# Nanobody design against the endoribonuclease YbeY

The target is the endoribonuclease YbeY from Gammaproteobacteria.

Target sequence: MPLNIFNNTDLDIHSFKSEMDKLVDKLLKDMHSKKNVNLNIVDDAEMQKLNKTFRNKDMPTNVLAFPNIGIGADDELGDIAINTDAVIRESNQQNITTRDRFLHLLAHGTLHLFGYDHKENTEAEAMEELEIKYLKDFNIRNPYTYEI

Starting nanobody, numbered sequentially rather than by an antibody scheme: QVQLVESGGGSVQAGGSLRLSCAASGNVGRLVDMGWFRQGPGKEREGVASIFTVFDRTYYTDSVKGRFTISQDNAKNTIYLQMNSLKPEDTAMYFCAGGEGRRRAPDWEEAFDYWGRGTQVTVSS

Folding the sequences together gives this model.
């Protein structure tokens, strides 16, 4: 099932698009899904509007997931929004590449489309373990070990 | 409080076209999921088309794909259903529905918070 990309920013994703496709394809296969995933690449301003609408927080965030609730949407799992401004800031803060951070947020958002959550400690640990597992295949270190 | 008002229903011969409108008013800022449902004589209400307004993502039930088009005008807080190549089977009361972006639910009607009173569409042979 393909990853559909809608890029409304200047971030060049072409250099790691193949890796994005592989990551989402692996997640879809492991979850036994043949649905598409829509990725919307946005900036701080757009993400702030989305976050206010869906989370009642008038500030930008890095990733949001929007599971499909529509009629006749058997072919689509939902939408993910990733904020390139946040990717740049967070990759600089963690001393990693934008590619590494983008792939992490993509895995995170895709797991949310499947219903994973991180509101509870046990849910967060399960979701993080999956993220670590998938990111390892792309030579990305465990992102949860950098901040002590 | 949100109010949804449908218009554009009527009678038409098979093969004809109609355009339904649904105007939303009140506290509409959180309406990010909107859609059309229909209920034919003696049948349960079924979904027809929906739109995720923030990304203009549209969805259709199989029986209307290629014939019906959902669209939006965000400036007017209005969605439309363009219905082409109408069939007698499309005869139903058509309802507009709106939702505030809840998580995906197994029962699609539970994802929508607000409902219009409906507009009748009748397609004669």
């Amino acid at each position: 099932m393909p990853l559909n990309i809608f890029n409304n920013t200047d971030l060049d994703i072409h250099s790691f698009k193949s890796e994005m496709d592989k990551l989402v394809d692996k997640l879809l296969k492991d979850m036994h899904s043949k649905k598409n995933v829509n990725l919307n690449i946005v900036d701080d301003a757009e993400m702030q509007k989305l976050n206010k609408t869906f989370r009642n927080k008038d500030m930008p965030t890095n990733v949001l997931a929007f599971p499909n609730i529509g009629i006749g949407a058997d072919d689509e799992l939902g939408d993910i929004a990733i904020n390139t401004d946040a990717v740049i800031r967070e990759s600089n803060q963690q001393n990693i590449t934008t590619r590494d951070r983008f792939l992490h947020l993509l895995a995170h958002g895709t797991l949310h489309l499947f219903g994973y959550d991180h509101k509870e400690n046990t849910e967060a640990e399960a979701m993080e373990e999956l993220e670590i597992k998938y990111l390892k295949d792309f030579n990305i270190r465990n992102p949860y070990t950098y901040e002590i | 409080q949100v109010q949804l008002v449908e218009s554009g229903g009527g009678s038409v011969q098979a093969g004809g076209s109609l355009r339904l409108s649904c105007a939303a008013s009140g506290n509409v800022g959180r309406l990010v999921d909107m859609g059309w449902f229909r209920q034919g004589p003696g049948k349960e209400r079924e979904g027809v088309a929906s739109i995720f307004t923030v990304f203009d993502r549209t969805y259709y039930t199989d029986s209307v794909k290629g014939r019906f088009t959902i669209s939006q005008d965000n400036a007017k807080n209005t969605i439309y259903l363009q219905m082409n190549s109408l069939k007698p089977e499309d005869t139903a009361m058509y309802f507009c529905a709106g939702g505030e972006g809840r998580r995906r639910a197994p029962d699609w009607e539970e994802a929508f918070d607000y409902w219009g009173r409906g507009t009748q569409v009748t397609v004669s042979s």

Every structure and outcome described here is a computational prediction, not a measurement.

## 1. R30N+R102V

This variant ranks worse than the starting design, which serves as the reference until a variant outranks it. In the binder's CDR1, R30 hydrogen-bonds to the backbone of target T53, a contact the shorter asparagine does not keep. In CDR3, R102 only grazes target I69, and valine makes no lasting contact.

Binder D33 and R104 also lose their contacts with target I69 and P67, respectively. Framework K65 gains a salt bridge to target D75, but binder D62 comes near the same acid, which may offset the gain.

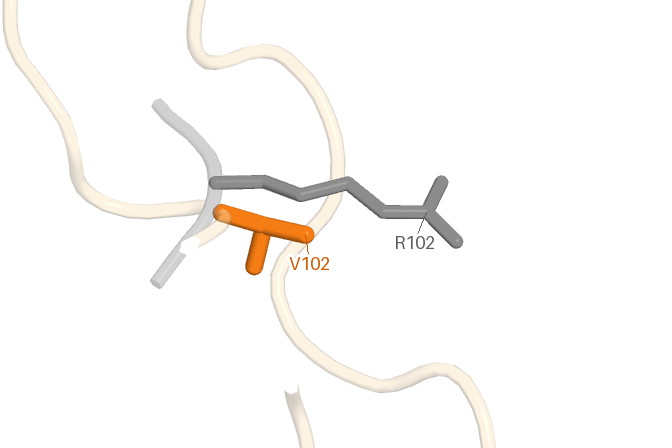
R102V is shown with the old side chain in gray and the new in orange; target residues, blue in these close-ups, are too distant to appear here. Dashes in these pictures mark polar contacts in a single prediction; the description keeps to bonds found in a majority of the models.

## 2. G29R+R103E

The pair ranks worse than the reference. G29 in CDR1 brushes target T53, whereas arginine finds no stable partner. In CDR3, position 103 trades a faint contact with target I69 for a salt bridge to target K119. That looks favorable, so the contacts do not readily explain the result.

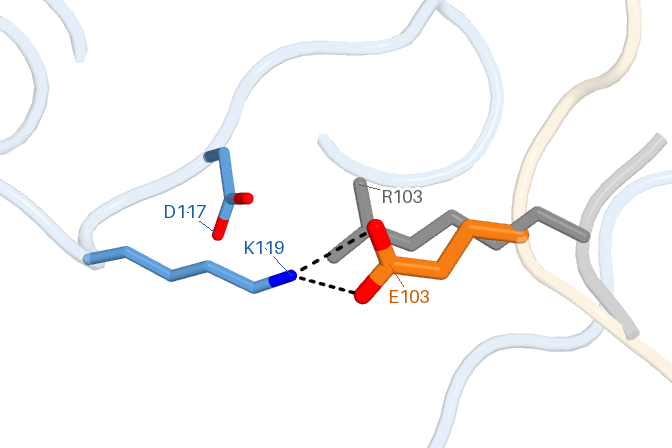
R103E is shown with target D117 and K119.

## 3. G29D+G101P

With these substitutions the design ranks better and becomes the reference. G101 in CDR3 hardly reaches target F54, but proline rests against both T53 and F54 on the target helix. Its ring adds nonpolar surface and restricts the backbone, which may steady the loop.

Binder D29 makes no sustained contact, and binder R104 leaves target P67. The proline is the likelier source of the gain, though it is not tested alone.

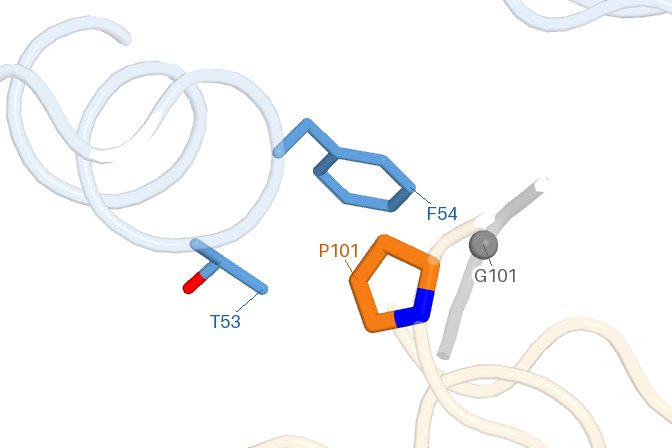
G101P is shown with target T53 and F54.

## 4. P101R+W108Y

Changing these CDR3 residues gives a variant that ranks worse. The binder's P101 sits against target T53 and F54, while the flexible arginine only skims F54, F66 and P67. Binder W108 lies on target G70 and I71, and the smaller tyrosine just reaches I69. Binder R30 also loses its hydrogen bond to target T53. Both substitutions replace close packing with glancing contact, so either could be responsible.

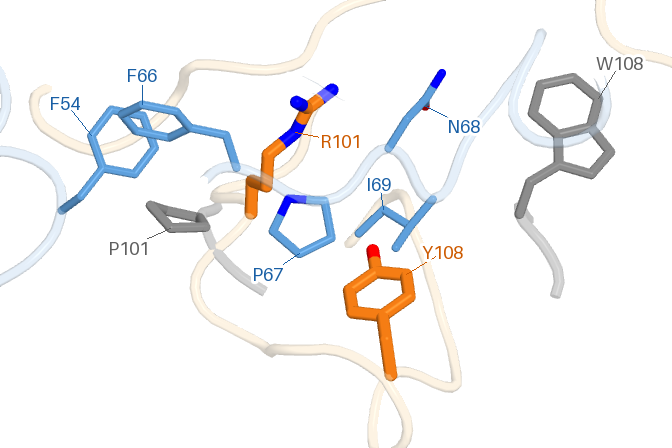
W108Y and P101R are shown with target F54, F66, P67, N68 and I69, with the old binder overlaid on the new pose.

## 5. F52L+R57E

This CDR2 variant ranks far worse, and no reliable binding pose is predicted. In the reference, binder F52 nestles against target F54, F66 and D79. Binder R57 lies along target F6 and N38, hydrogen-bonds to N40 and forms a salt bridge with D79. Glutamate would bring a negative charge toward that aspartate, while leucine removes an aromatic ring close by. Both are plausible causes.

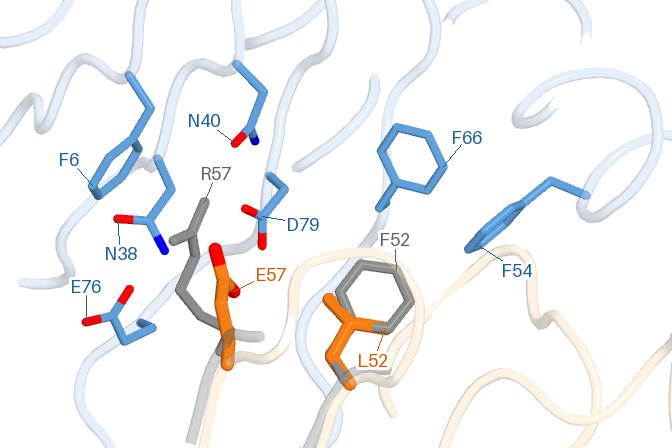
R57E and F52L are shown with target F6, N38, N40, F54, F66, E76 and D79.

## 6. F52L+W108Y

The result ranks worse, though it retains a pose. Binder L52 keeps contact with target D79 but loses the F54 and F66 rings, suggesting that leucine fills this aromatic site poorly. Binder Y108 keeps target G70 and gives up I71.

Binder R30 again loses its bond to target T53. Binder R103 is no longer close to the like charge of target K119, but any relief is evidently too small to compensate.

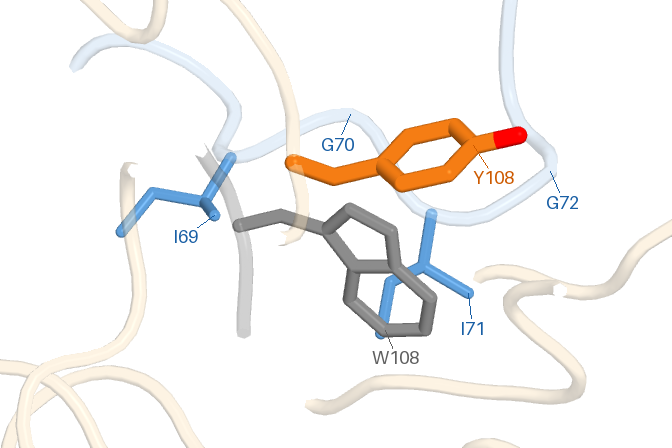
W108Y is shown with target I69, G70, I71 and G72.

## 7. R30T+F52M

The reference stays in place, as this variant ranks worse. Threonine at binder position 30, like asparagine earlier, drops the hydrogen bond to the target's T53 backbone, probably for lack of reach. Methionine at binder position 52 still meets target F54 and F66 but loses D79. Neither methionine nor leucine reproduces the full footprint of the flat phenylalanine ring.

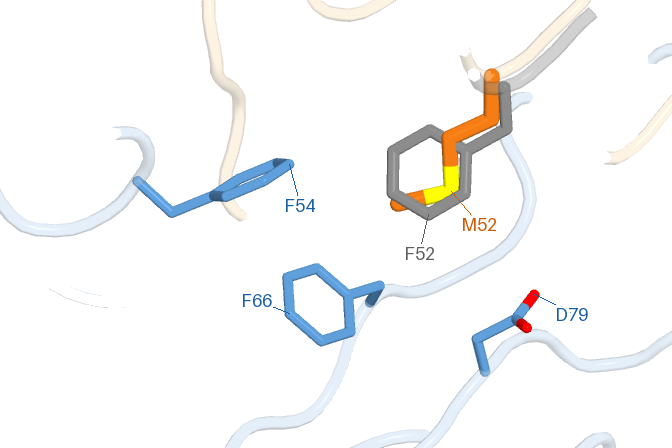
F52M is shown with target F54, F66 and D79.

## 8. F52L+F55W

Together these substitutions rank far worse, leaving the complex without a dependable pose. In the reference, F55 of CDR2 fits among target N40, L50, F66 and D79, sharing F66 and D79 with binder F52. Tryptophan may be too bulky for that space. A pose survives F52L in variant 6, which casts suspicion on F55W or on disturbing both rings at once.

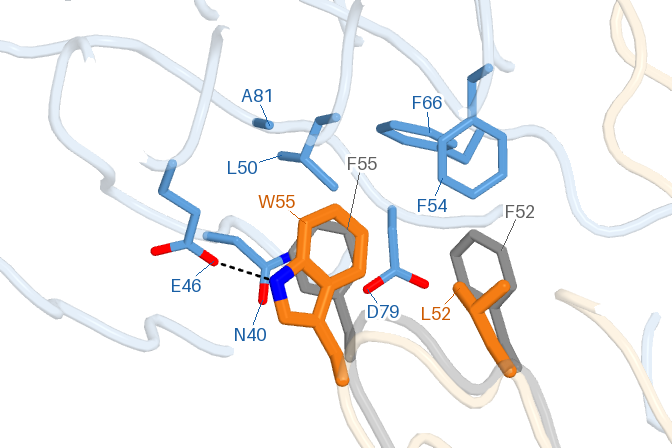
F55W and F52L are shown with target N40, E46, L50, F54, F66, D79 and A81.

## 9. R57Y+Y59I

This CDR2 pair ranks far worse, and the binder cannot be placed with confidence. Tyrosine at binder position 57 lacks the positive charge that pairs with target D79. Binder Y59 spans N68, I71 and E76 in the target's loop region, a mixed polar and nonpolar surface that the shorter, purely hydrophobic isoleucine would probably cover less well. The two effects cannot be separated.

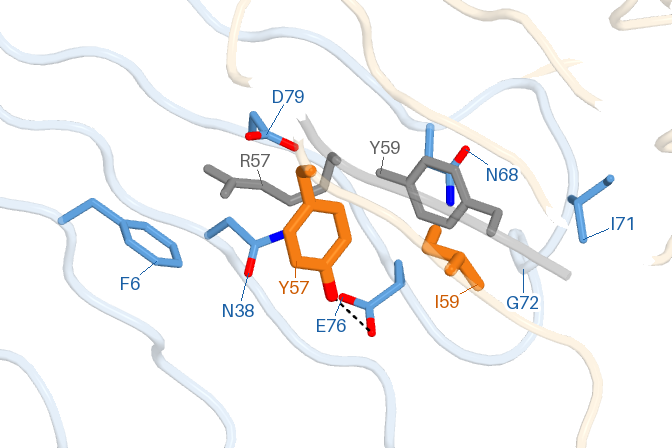
R57Y and Y59I are shown with target F6, N38, N68, I71, G72, E76 and D79.

## 10. F52N+A105S

The variant ranks far worse and yields no trustworthy pose. Asparagine puts a small polar amide where binder F52 meets target F54, F66 and D79. A105 in CDR3 has only a marginal contact with target I69, so serine seems the lesser disturbance. Poses persist with leucine or methionine at position 52 in some variants, consistent with a need for nonpolar bulk there.

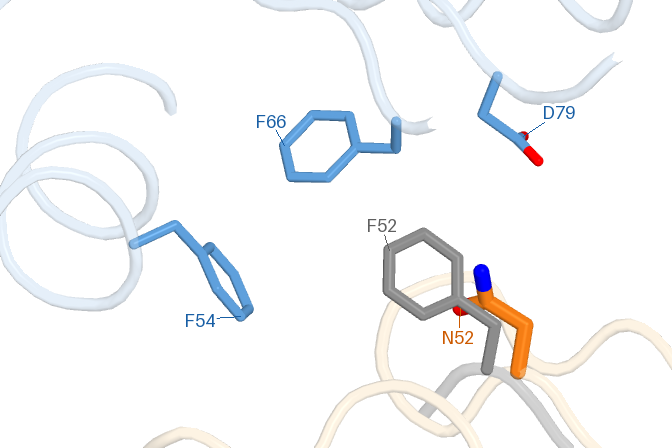
F52N is shown with target F54, F66 and D79.

## 11. R103D+W108P

This CDR3 combination ranks better and takes over as the reference. Binder R103 sits near target K119, a potentially repulsive pairing; aspartate removes it and lightly touches target P67 and I69. Binder P108 retains the tryptophan's contact with target G70 but not I71, while binder R102 now settles against target I69.

Charge relief and a stiffer loop may both help. Y108 also contacts G70 in variant 6, so any advantage of proline may lie in loop shape. An acid at 103 is no guarantee either, since variant 2 carries one and ranks worse.

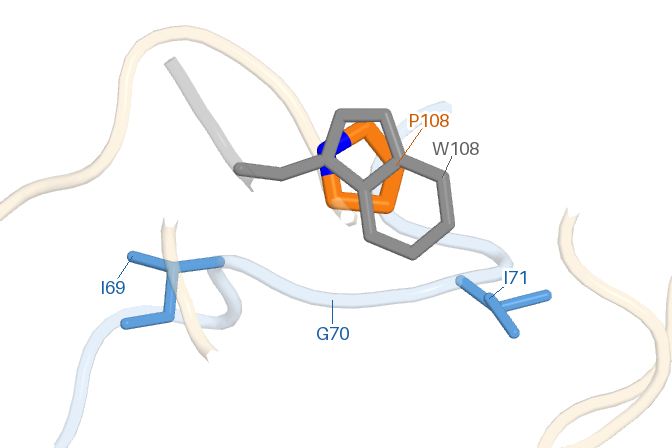
W108P is shown with target I69, G70 and I71.

## 12. V32L+V54P

Against the new reference, this variant ranks worse. V32 in CDR1 touches target F54, and leucine extends to F66 as well. In CDR2, binder V54 contacts target L50 and F54, but proline keeps only L50.

Binder F52 loses target F54, binder P101 loses target T53, and binder R102 loses target I69. Binder D103 also approaches the like-charged target D117. The added reach of leucine may come at its neighbors' expense.

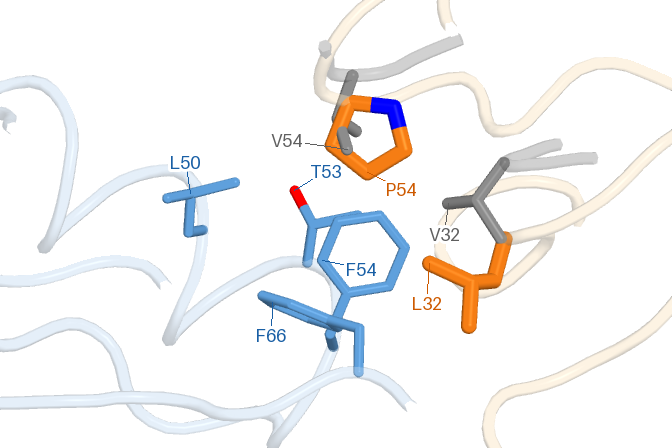
V32L and V54P are shown with target L50, T53, F54 and F66.

## 13. G99A+A105G

These small CDR3 changes leave the design ranking worse. Binder A105 now rests on target I69, and removing its methyl group leaves only a faint contact. Binder A99 grazes I69, where glycine had no consistent contact. Binder R104 and F112 move onto I69 as R102 comes off it. With both gains and losses, the contacts give no clear explanation, though glycine at 105 may loosen the loop.

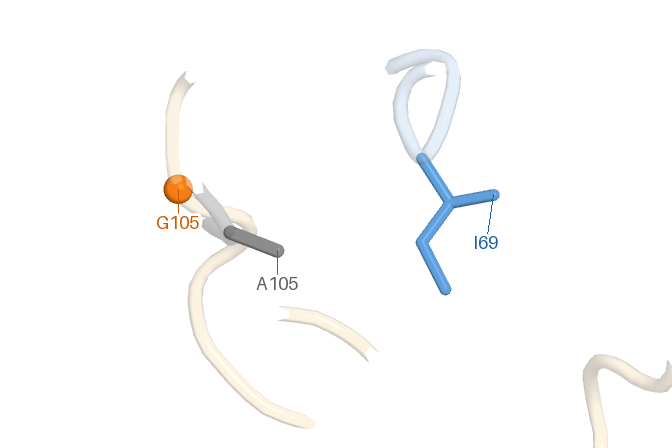
A105G is shown with target I69.

## 14. V32L+A105G

Combined, these substitutions rank far worse. Binder L32 reaches target T53 in addition to F54, but binder F52 and V54 both lose their hold on that target ring. G105 again weakens the binder's contact with target I69, and binder R102 leaves it too. The variant thus appears to erode packing on both the target's helix and its loop.

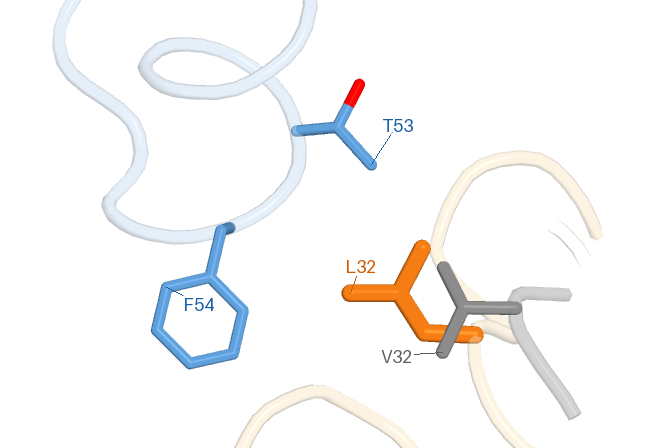
V32L is shown with target T53 and F54.

## 15. S50A+R57G

This CDR2 variant ranks far worse, with no credible pose. Binder S50 lies against target I71, and alanine removes only its hydroxyl. Glycine at 57 removes the whole side chain that engages target F6, N38, N40 and D79, making it the likelier cause. Every variant that replaces R57 loses the pose, although each carries another substitution.

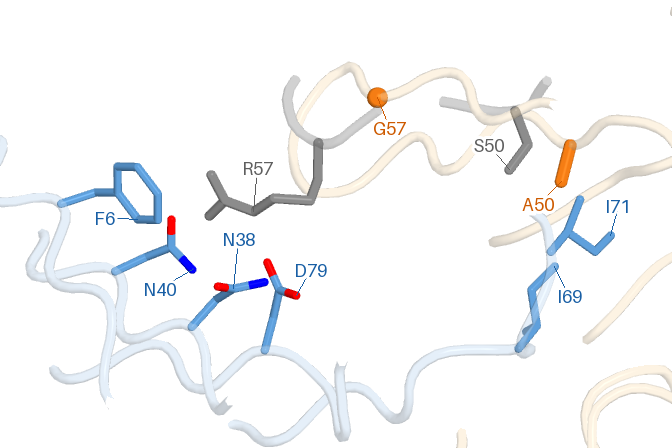
R57G and S50A are shown with target F6, N38, N40, I69, I71 and D79.

## 16. V32L+E109L

The design ranks far worse with this pair. Position 109 in CDR3 has no persistent target contact as either glutamate or leucine. Binder L32 meets target T53 and F54, while binder F52 and V54 lose target F54 and binder P101 loses target T53. Binder F52 parts from that ring in every V32L variant, suggesting that the larger side chain crowds a tightly fitted cluster.

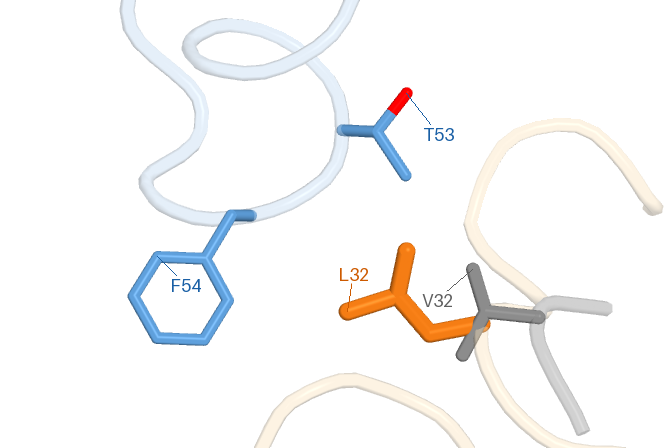
V32L is shown with target T53 and F54.

## The best design and what the predictions favor

The best design is variant 11, carrying G29D+G101P+R103D+W108P. It ranks far better than the start, and its interface is predicted with confidence.

Final sequence: QVQLVESGGGSVQAGGSLRLSCAASGNVDRLVDMGWFRQGPGKEREGVASIFTVFDRTYYTDSVKGRFTISQDNAKNTIYLQMNSLKPEDTAMYFCAGGEPRDRAPDPEEAFDYWGRGTQVTVSS

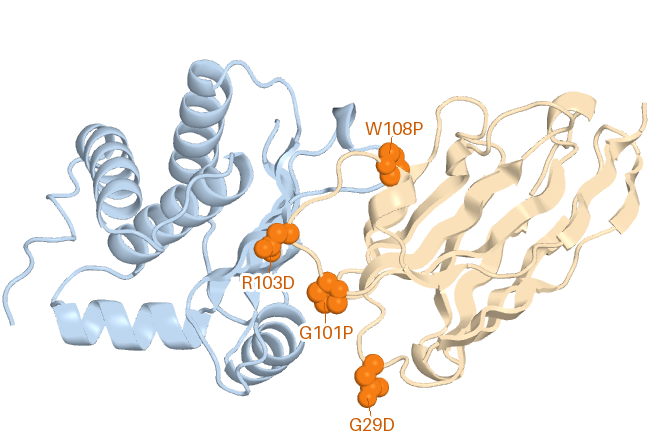
The final complex is shown with the target in pale blue, the binder in pale orange and the side chains that differ from the start as orange spheres.

The predictions favor a closely fitted nonpolar cluster around target L50, F54 and F66. The binder supplies it with phenylalanines at 52 and 55, compact valines at 32 and 54, and proline at 101. Beside this cluster, the target's strands favor a long, positive side chain: binder R57 pairs with D79 and hydrogen-bonds to N40. Binder R30 adds a hydrogen bond to the target's T53 backbone.

The target loop around I69 and I71 is covered by binder F37, S50 and Y59, together with R102, A105, P108 and A111 from CDR3. Framework K65 forms a salt bridge with target D75. Both improvements pair a new CDR3 proline with a new aspartate, leaving the CDR2 sequence intact.

The changes to avoid are replacing binder R57 or F52, enlarging V32 or F55, shortening R30 and putting glycine at 105. Since every variant combines substitutions, these preferences are inferences, best supported where the pattern recurs, as at binder positions 32, 52 and 57.